The starting design is a 92-residue helical minibinder that lies against rhamnulose-1-phosphate aldolase from Sodalis, making most of its contacts through its third helix.

The target sequence is: MQSLLSSWFVQGMVKATSDMWLKGWDERNGGNVSLRLTPEDVAPYRAEFNPQPRSETLSAPVPALAGSYFLVTGSGKFFRNVQLSPADSLTLLQLNEDGTGYRILWGLIAGGLPTSELATHLQSHAVRKQVTGGGDRVIMHCHATNLIALSYVLELDTARFTRELWEGSTECLVVFPDGVGIIPWMVPGTDGIGAATSEKMHAHSLVLWPFHGIFASGPSLDDAFGLIDTAEKSAEVMVKVRSMGGKKQTISRAELVALGERFGVTPMAAALDVESR

The starting binder sequence is: SDEEEDRRVRRLLRRRGQGRLMRRAYRRFRRRYERQYAPLSRYGDPPSVRNSEFIYYAVRYLRHFARKYAPLTRDEIQAIARYFNRLYNREQ

Here is the predicted structure of the unmutated complex.
């Protein structure tokens, strides 16, 4: 009988949070991750569920996710410490039948609540599940330094920001052809920022919170991490380029189109239509 | 159910005369998936993770395919992507 601690999803979350911290994206208790699980994923571990789980109410109900299971990082937990006690830092929760609340089935052994961004996570999961045919099941948030830095200097416009990142590294267009959605600066941990973020998630697997960080949606922890890692690498290159006096050459519109054709992806048209700078 | 969705997809493709086109699209996507995307998956990942990754890349491929060859709605793309995943799993 395998323990829940040794499950692929707990071990995956331990690795993802550790790697995110090592990348320098998640200072202190910064960042949060959620993973949607199937009944088959959790079935081997039902004996470890709390027999009297705590119940909590959602201020923003998510009926589309009724009954769904999630592994989520806990509020106030440091990513650098998740590996030391995953059962303290993580929680397995299940939404109730109408999506108005949830039960904490496992984890958060010292008490506490899931991430303060839970509303953003759940609303984004509902949107991404819908638009990807069930493919996307991870929402990942962190404070990636160079993406934040660019939000102080680039126009806060989806097309412009996306074009800049596509030009910063050849891989970017193939990895995130749908671009990066931008929302206005908003107070985190609210239903409002959750609604704004999930609205952008209809079209984008990456959503930037200016001056704060990035949200990614992917079909796995590795893919969501890879989205952030790739976008952040390009942002770092572009910060360096701008610090060196700016571009003297770049990847052209025609070359971006050729990349999309070569790899069978359709780049976001609005980002192709803006001028390179 | 999965079976009902697959029957609906097959019916749709028959009505439009697109059965042959879509079998070719599946084979082309499968080759791309096996060469380009499957190696990105971590060895030993469970079926639920592999299915999610497959569906994600299939949707991206079908959106590109629809732009170039035959219009498909968002719902059709998603249903076909899930159908491709079930075909792939049966072949494994």

All structures and binding effects here are a model's plausible estimates, computed rather than measured. Each candidate is compared with the parent, the best design up to that point.

Binder Leu40 sits in a loop, with no lasting target contact. Is changing leucine 40 to arginine a gain, a loss or a wash? A large predicted loss. The candidate cannot be placed reliably on the target, and the contacts do not explain why.

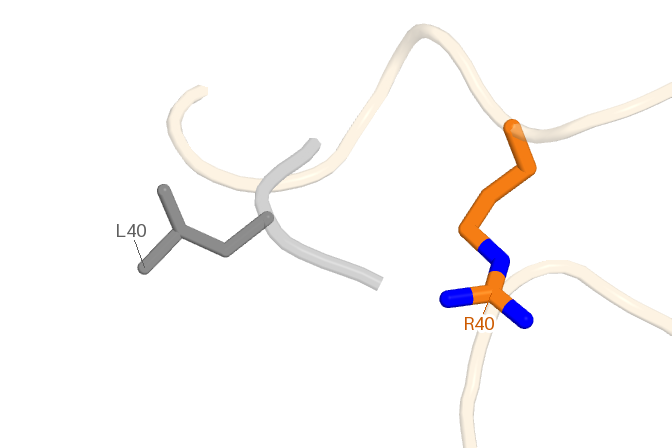
Leucine 40 (gray) to arginine (orange), overlaid on the parent's pose, with no target residue (blue in close-ups) near enough to draw. Throughout, dashed lines are the polar contacts of just the one model drawn; the discussion ignores those that don't recur across predictions.

In helix 3, binder Ser52 hydrogen-bonds to target Arg137 and rests against it and Pro219. Is serine 52 to valine predicted to strengthen or weaken binding? To weaken it greatly. No dependable docking emerges, perhaps because valine lacks the hydroxyl and brings a branched side chain into a tight space.

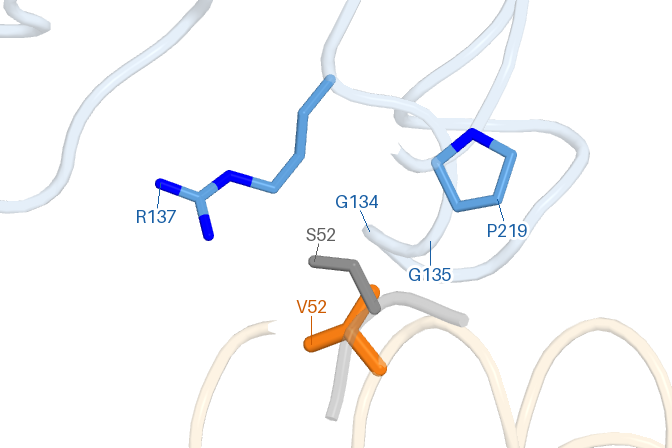
Serine 52 to valine, with target Gly135, Arg137 and Pro219.

In helix 2, binder Arg32 lies against target Phe263 and hydrogen-bonds to its backbone. Does arginine 32 to valine enhance binding? No, predicted binding is about the same, and the parent stays. Valine makes no lasting contact, suggesting that the arginine's interactions are dispensable.

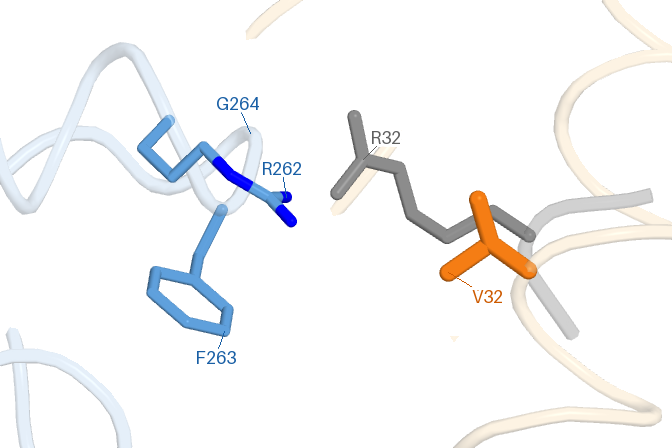
Arginine 32 to valine, with target Arg262, Phe263 and Gly264.

Binder Arg60, in helix 3, hydrogen-bonds to the backbone of target Val174 and touches Pro177. True or false: arginine 60 to serine would outperform the parent? False, it is predicted to underperform. Serine is probably too short to reach the target, and binder Ile55 also loses contact with target Gly135.

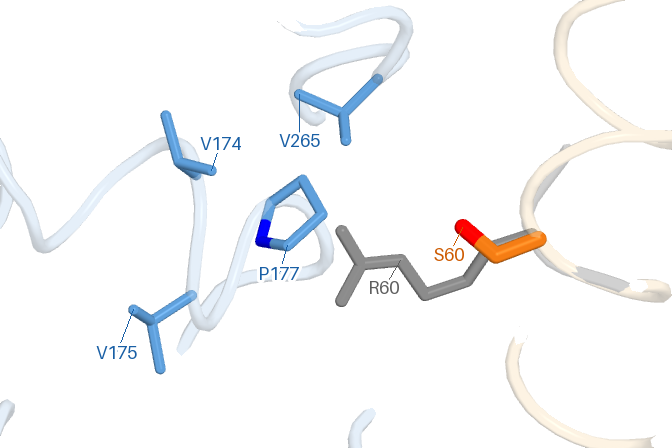
Arginine 60 to serine, with target Val174 and Pro177.

A turn beyond Arg60 and its backbone bond, binder Arg63 forms a salt bridge with target Asp178. What is the verdict on arginine 60 to glutamate plus arginine 63 to alanine? Unfavorable: much weaker predicted binding, with no reliable placement. Removing two positive charges and adding a negative one near Asp178 plausibly turns attraction into repulsion, though neither replacement is isolated.

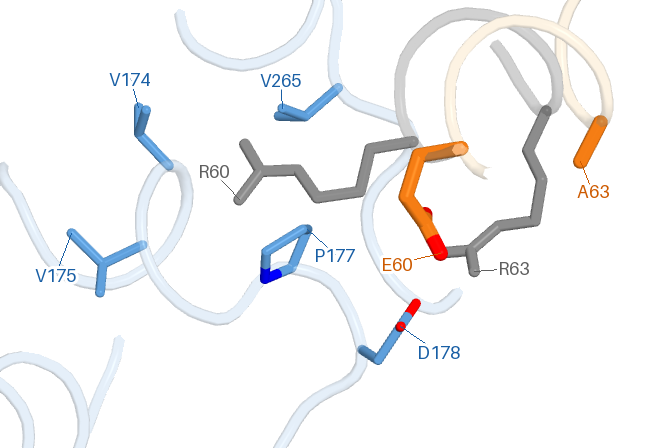
Arginine 60 to glutamate and arginine 63 to alanine, with target Val174, Pro177 and Asp178.

In helix 4, binder Gln78 hydrogen-bonds to the backbones of target Gln130 and Val131 and touches Thr132 and Gly133. Glutamine 78 to alanine: gain, loss or wash? A predicted gain, and this candidate becomes the parent. Alanine only grazes Gly133, while binder Val59 now meets target Thr132 and binder Tyr57 loses its hydrogen bond to target Asp223. The smaller side chain may let the helices settle differently against the target.

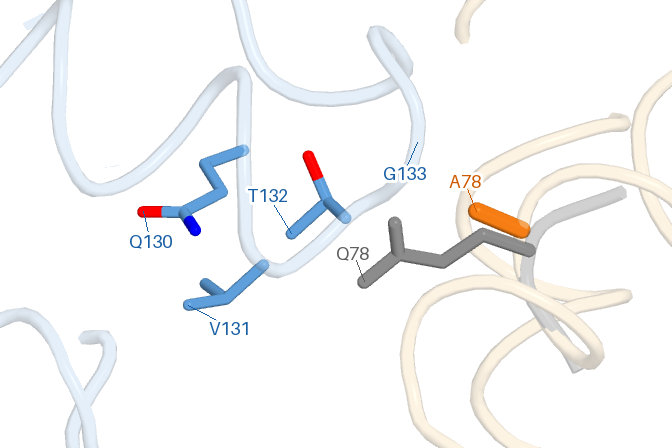
Glutamine 78 to alanine, with target Gln130 through Gly133.

The binder's new Ala78 just brushes target Gly133. Should alanine 78 to asparagine strengthen or weaken binding? Neither; the prediction hardly moves, so alanine stays. Asparagine hydrogen-bonds to the backbones of target Gln130 and Gly133, and binder Ser52 gains contact with target Gly135. Being shorter than glutamine seems to matter more here than making hydrogen bonds.

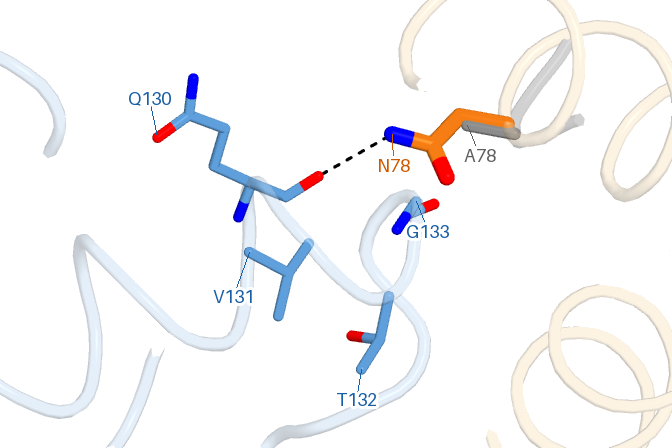
Alanine 78 to asparagine, with target Gln130 through Gly133.

Binder loop residue Pro46 rests on target Trp8, while binder Glu53, in helix 3, touches target Pro219 and hydrogen-bonds to Ser220 near Asp223. Do proline 46 to methionine and glutamate 53 to tryptophan together enhance binding? No, they sharply reduce predicted binding, and the placement becomes uncertain. Lost loop rigidity, crowding by tryptophan or both could be responsible.

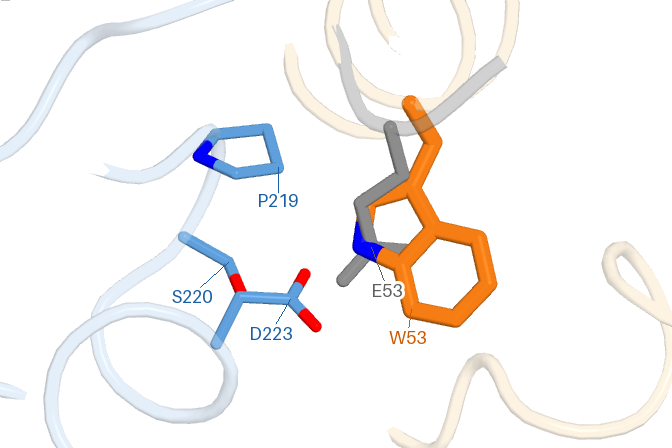
Glutamate 53 to tryptophan, with target Pro219, Ser220 and Asp223.

Binder Arg32 still contacts target Phe263, close to the similarly charged Arg262, and binder Leu40 has no regular partner. True or false: arginine 32 to phenylalanine with leucine 40 to arginine would beat the parent? True, the pair is predicted to bind better, and both are carried forward. Phe32 lightly touches Phe263, and Arg40 forms a salt bridge with target Asp223. The bridge or relief of repulsion may help, but the credit cannot be divided. Arg40 alone fares badly in the starting design, so its effect apparently depends on the rest of the binder.

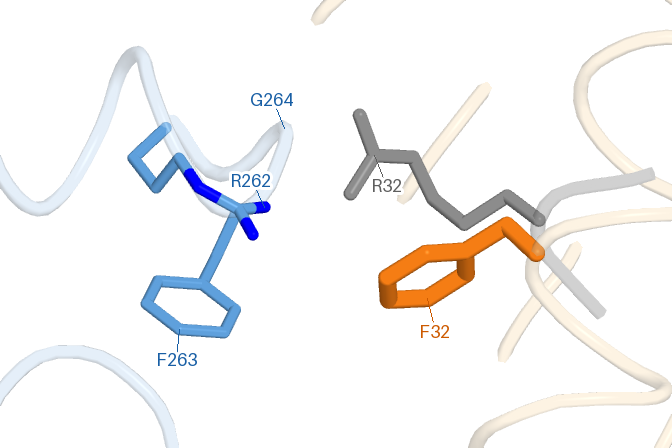
Arginine 32 to phenylalanine, with target Arg262, Phe263 and Gly264.

In this parent's helix 3, Tyr57 again hydrogen-bonds to target Asp223, and Arg60 bonds to the backbone of target Val174 and touches Val265. What is the verdict on tyrosine 57 to tryptophan with arginine 60 to glutamate? Unfavorable: far weaker predicted binding. No trustworthy complex emerges. Both hydrogen bonds are probably at risk, since tryptophan lacks the hydroxyl and charged glutamate cannot donate to a backbone carbonyl.

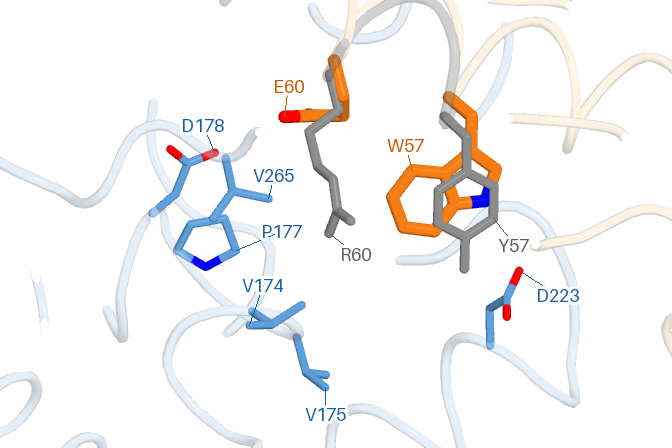
Tyrosine 57 to tryptophan and arginine 60 to glutamate, with target Val174, Asp178, Asp223 and Val265.

Now binder Tyr57, bonded to target Asp223, changes alone. Is tyrosine 57 to asparagine a gain, a loss or a wash? A large predicted loss. Asparagine keeps no steady contact, probably for lack of reach. Because an earlier candidate improves despite losing this bond, the aromatic ring may matter too.

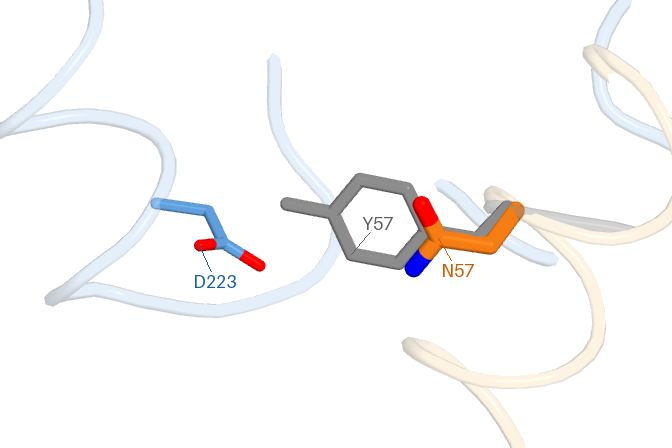
Tyrosine 57 to asparagine, with target Asp223.

Binder Glu53 lies against target Pro219 and hydrogen-bonds to Ser220, with Asp223 nearby. Is glutamate 53 to arginine predicted to strengthen or weaken binding? To strengthen it, making this the new parent. Arginine gives up the Ser220 hydrogen bond but still touches Pro219 and Ser220, and it forms a salt bridge with Asp223. Binder Tyr56 also gains contact with target Asp136. Turning charge repulsion into attraction is the likely benefit.

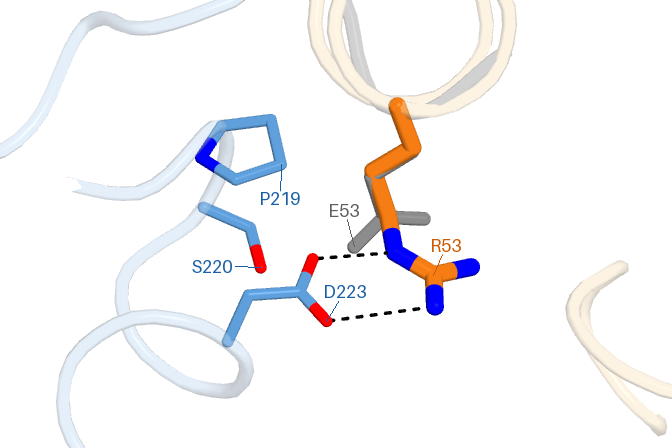
Glutamate 53 to arginine, with target Pro219, Ser220 and Asp223.

Binder Tyr37, in helix 2, only skims target Val174. Does tyrosine 37 to arginine enhance binding? No, it reduces predicted binding. Arginine finds no lasting partner. So slight a contact hardly explains the decline, and the ring may instead help support the binder's fold.

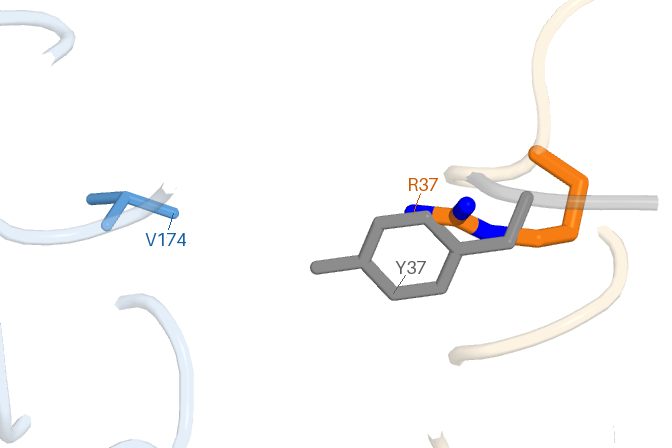
Tyrosine 37 to arginine, with target Val174.

Early in helix 3, binder Ser48 hydrogen-bonds to target Asp41 and Arg137, and its backbone also bonds to Arg137. True or false: serine 48 to glutamate would outperform the parent? False, it is predicted to fall far short. Those bonds disappear, glutamate sits near the negative Asp41, and binder Ser52 loses contact with target Pro219. Both size and charge probably count against it.

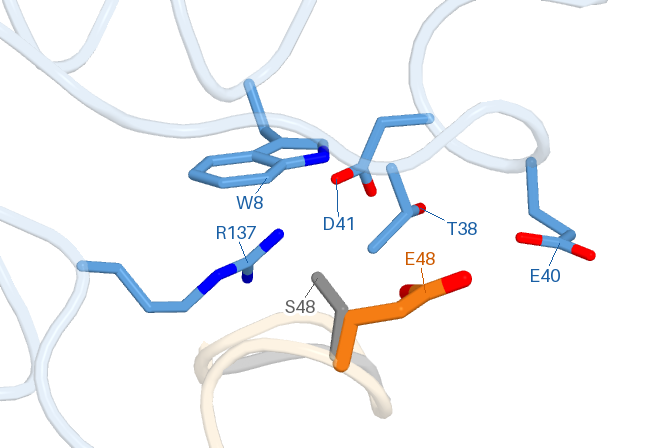
Serine 48 to glutamate, with target Trp8, Asp41 and Arg137.

Binder Arg60 engages the backbone of target Val174 and touches Val265, while binder Arg67, further along helix 3, leans on target Thr266. What is the verdict on arginine 60 to lysine with arginine 67 to lysine? Unfavorable: weaker predicted binding. Lys67 keeps its contact, whereas Lys60 touches target Pro177 and lacks the backbone bond. Although the replacements come together, this suggests that position 60 needs arginine's guanidinium group as well as its charge.

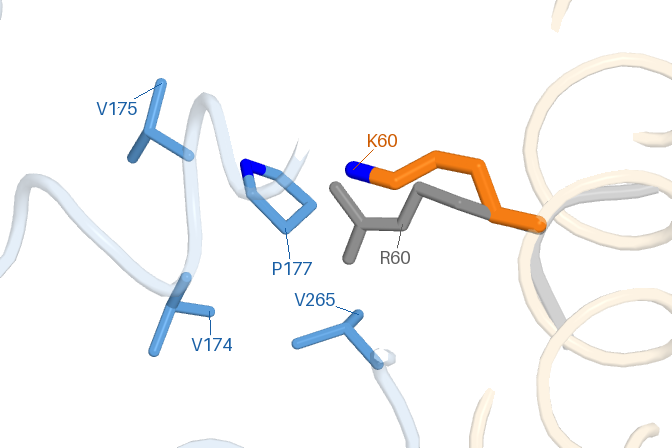
Arginine 60 to lysine, with target Val174, Pro177 and Val265.

The best design carries Phe32, Arg40, Arg53 and Ala78. It is predicted to bind far better than the start, with a confidently modelled interface.

Its sequence is: SDEEEDRRVRRLLRRRGQGRLMRRAYRRFRRFYERQYAPRSRYGDPPSVRNSRFIYYAVRYLRHFARKYAPLTRDEIAAIARYFNRLYNREQ

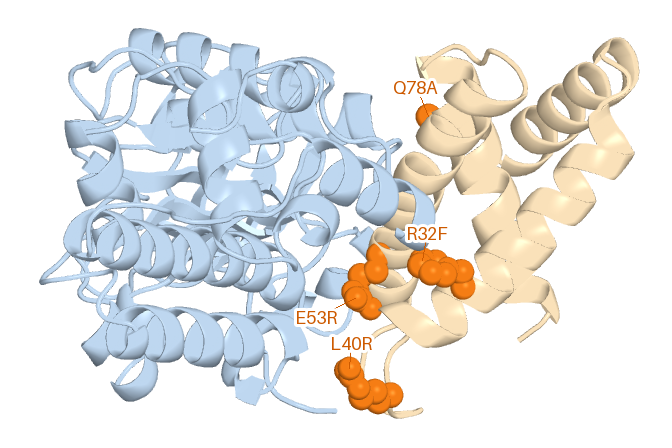
The final complex, with the target pale blue, the binder pale orange and side chains that differ from the start as orange spheres.

The predictions favor an interface carried by binder helix 3. Positions 48 and 52 suit small hydrogen-bonding serines beside target Arg137. Near target Asp223, the binder does best with arginine at 53 and tyrosine at 57. Arginine at 60 reaches the backbone of target Val174, and arginine at 63, never replaced alone, pairs with target Asp178.

Outside that helix, the predictions favor a short side chain at binder position 78 and keeping Tyr37. Phe32 and Arg40 are supported only as a pair, and Arg40's salt bridge is absent from the final model. The things to avoid in the binder are acidic residues facing the target's aspartates, added bulk at the two serines, and shorter side chains at 57 and 60.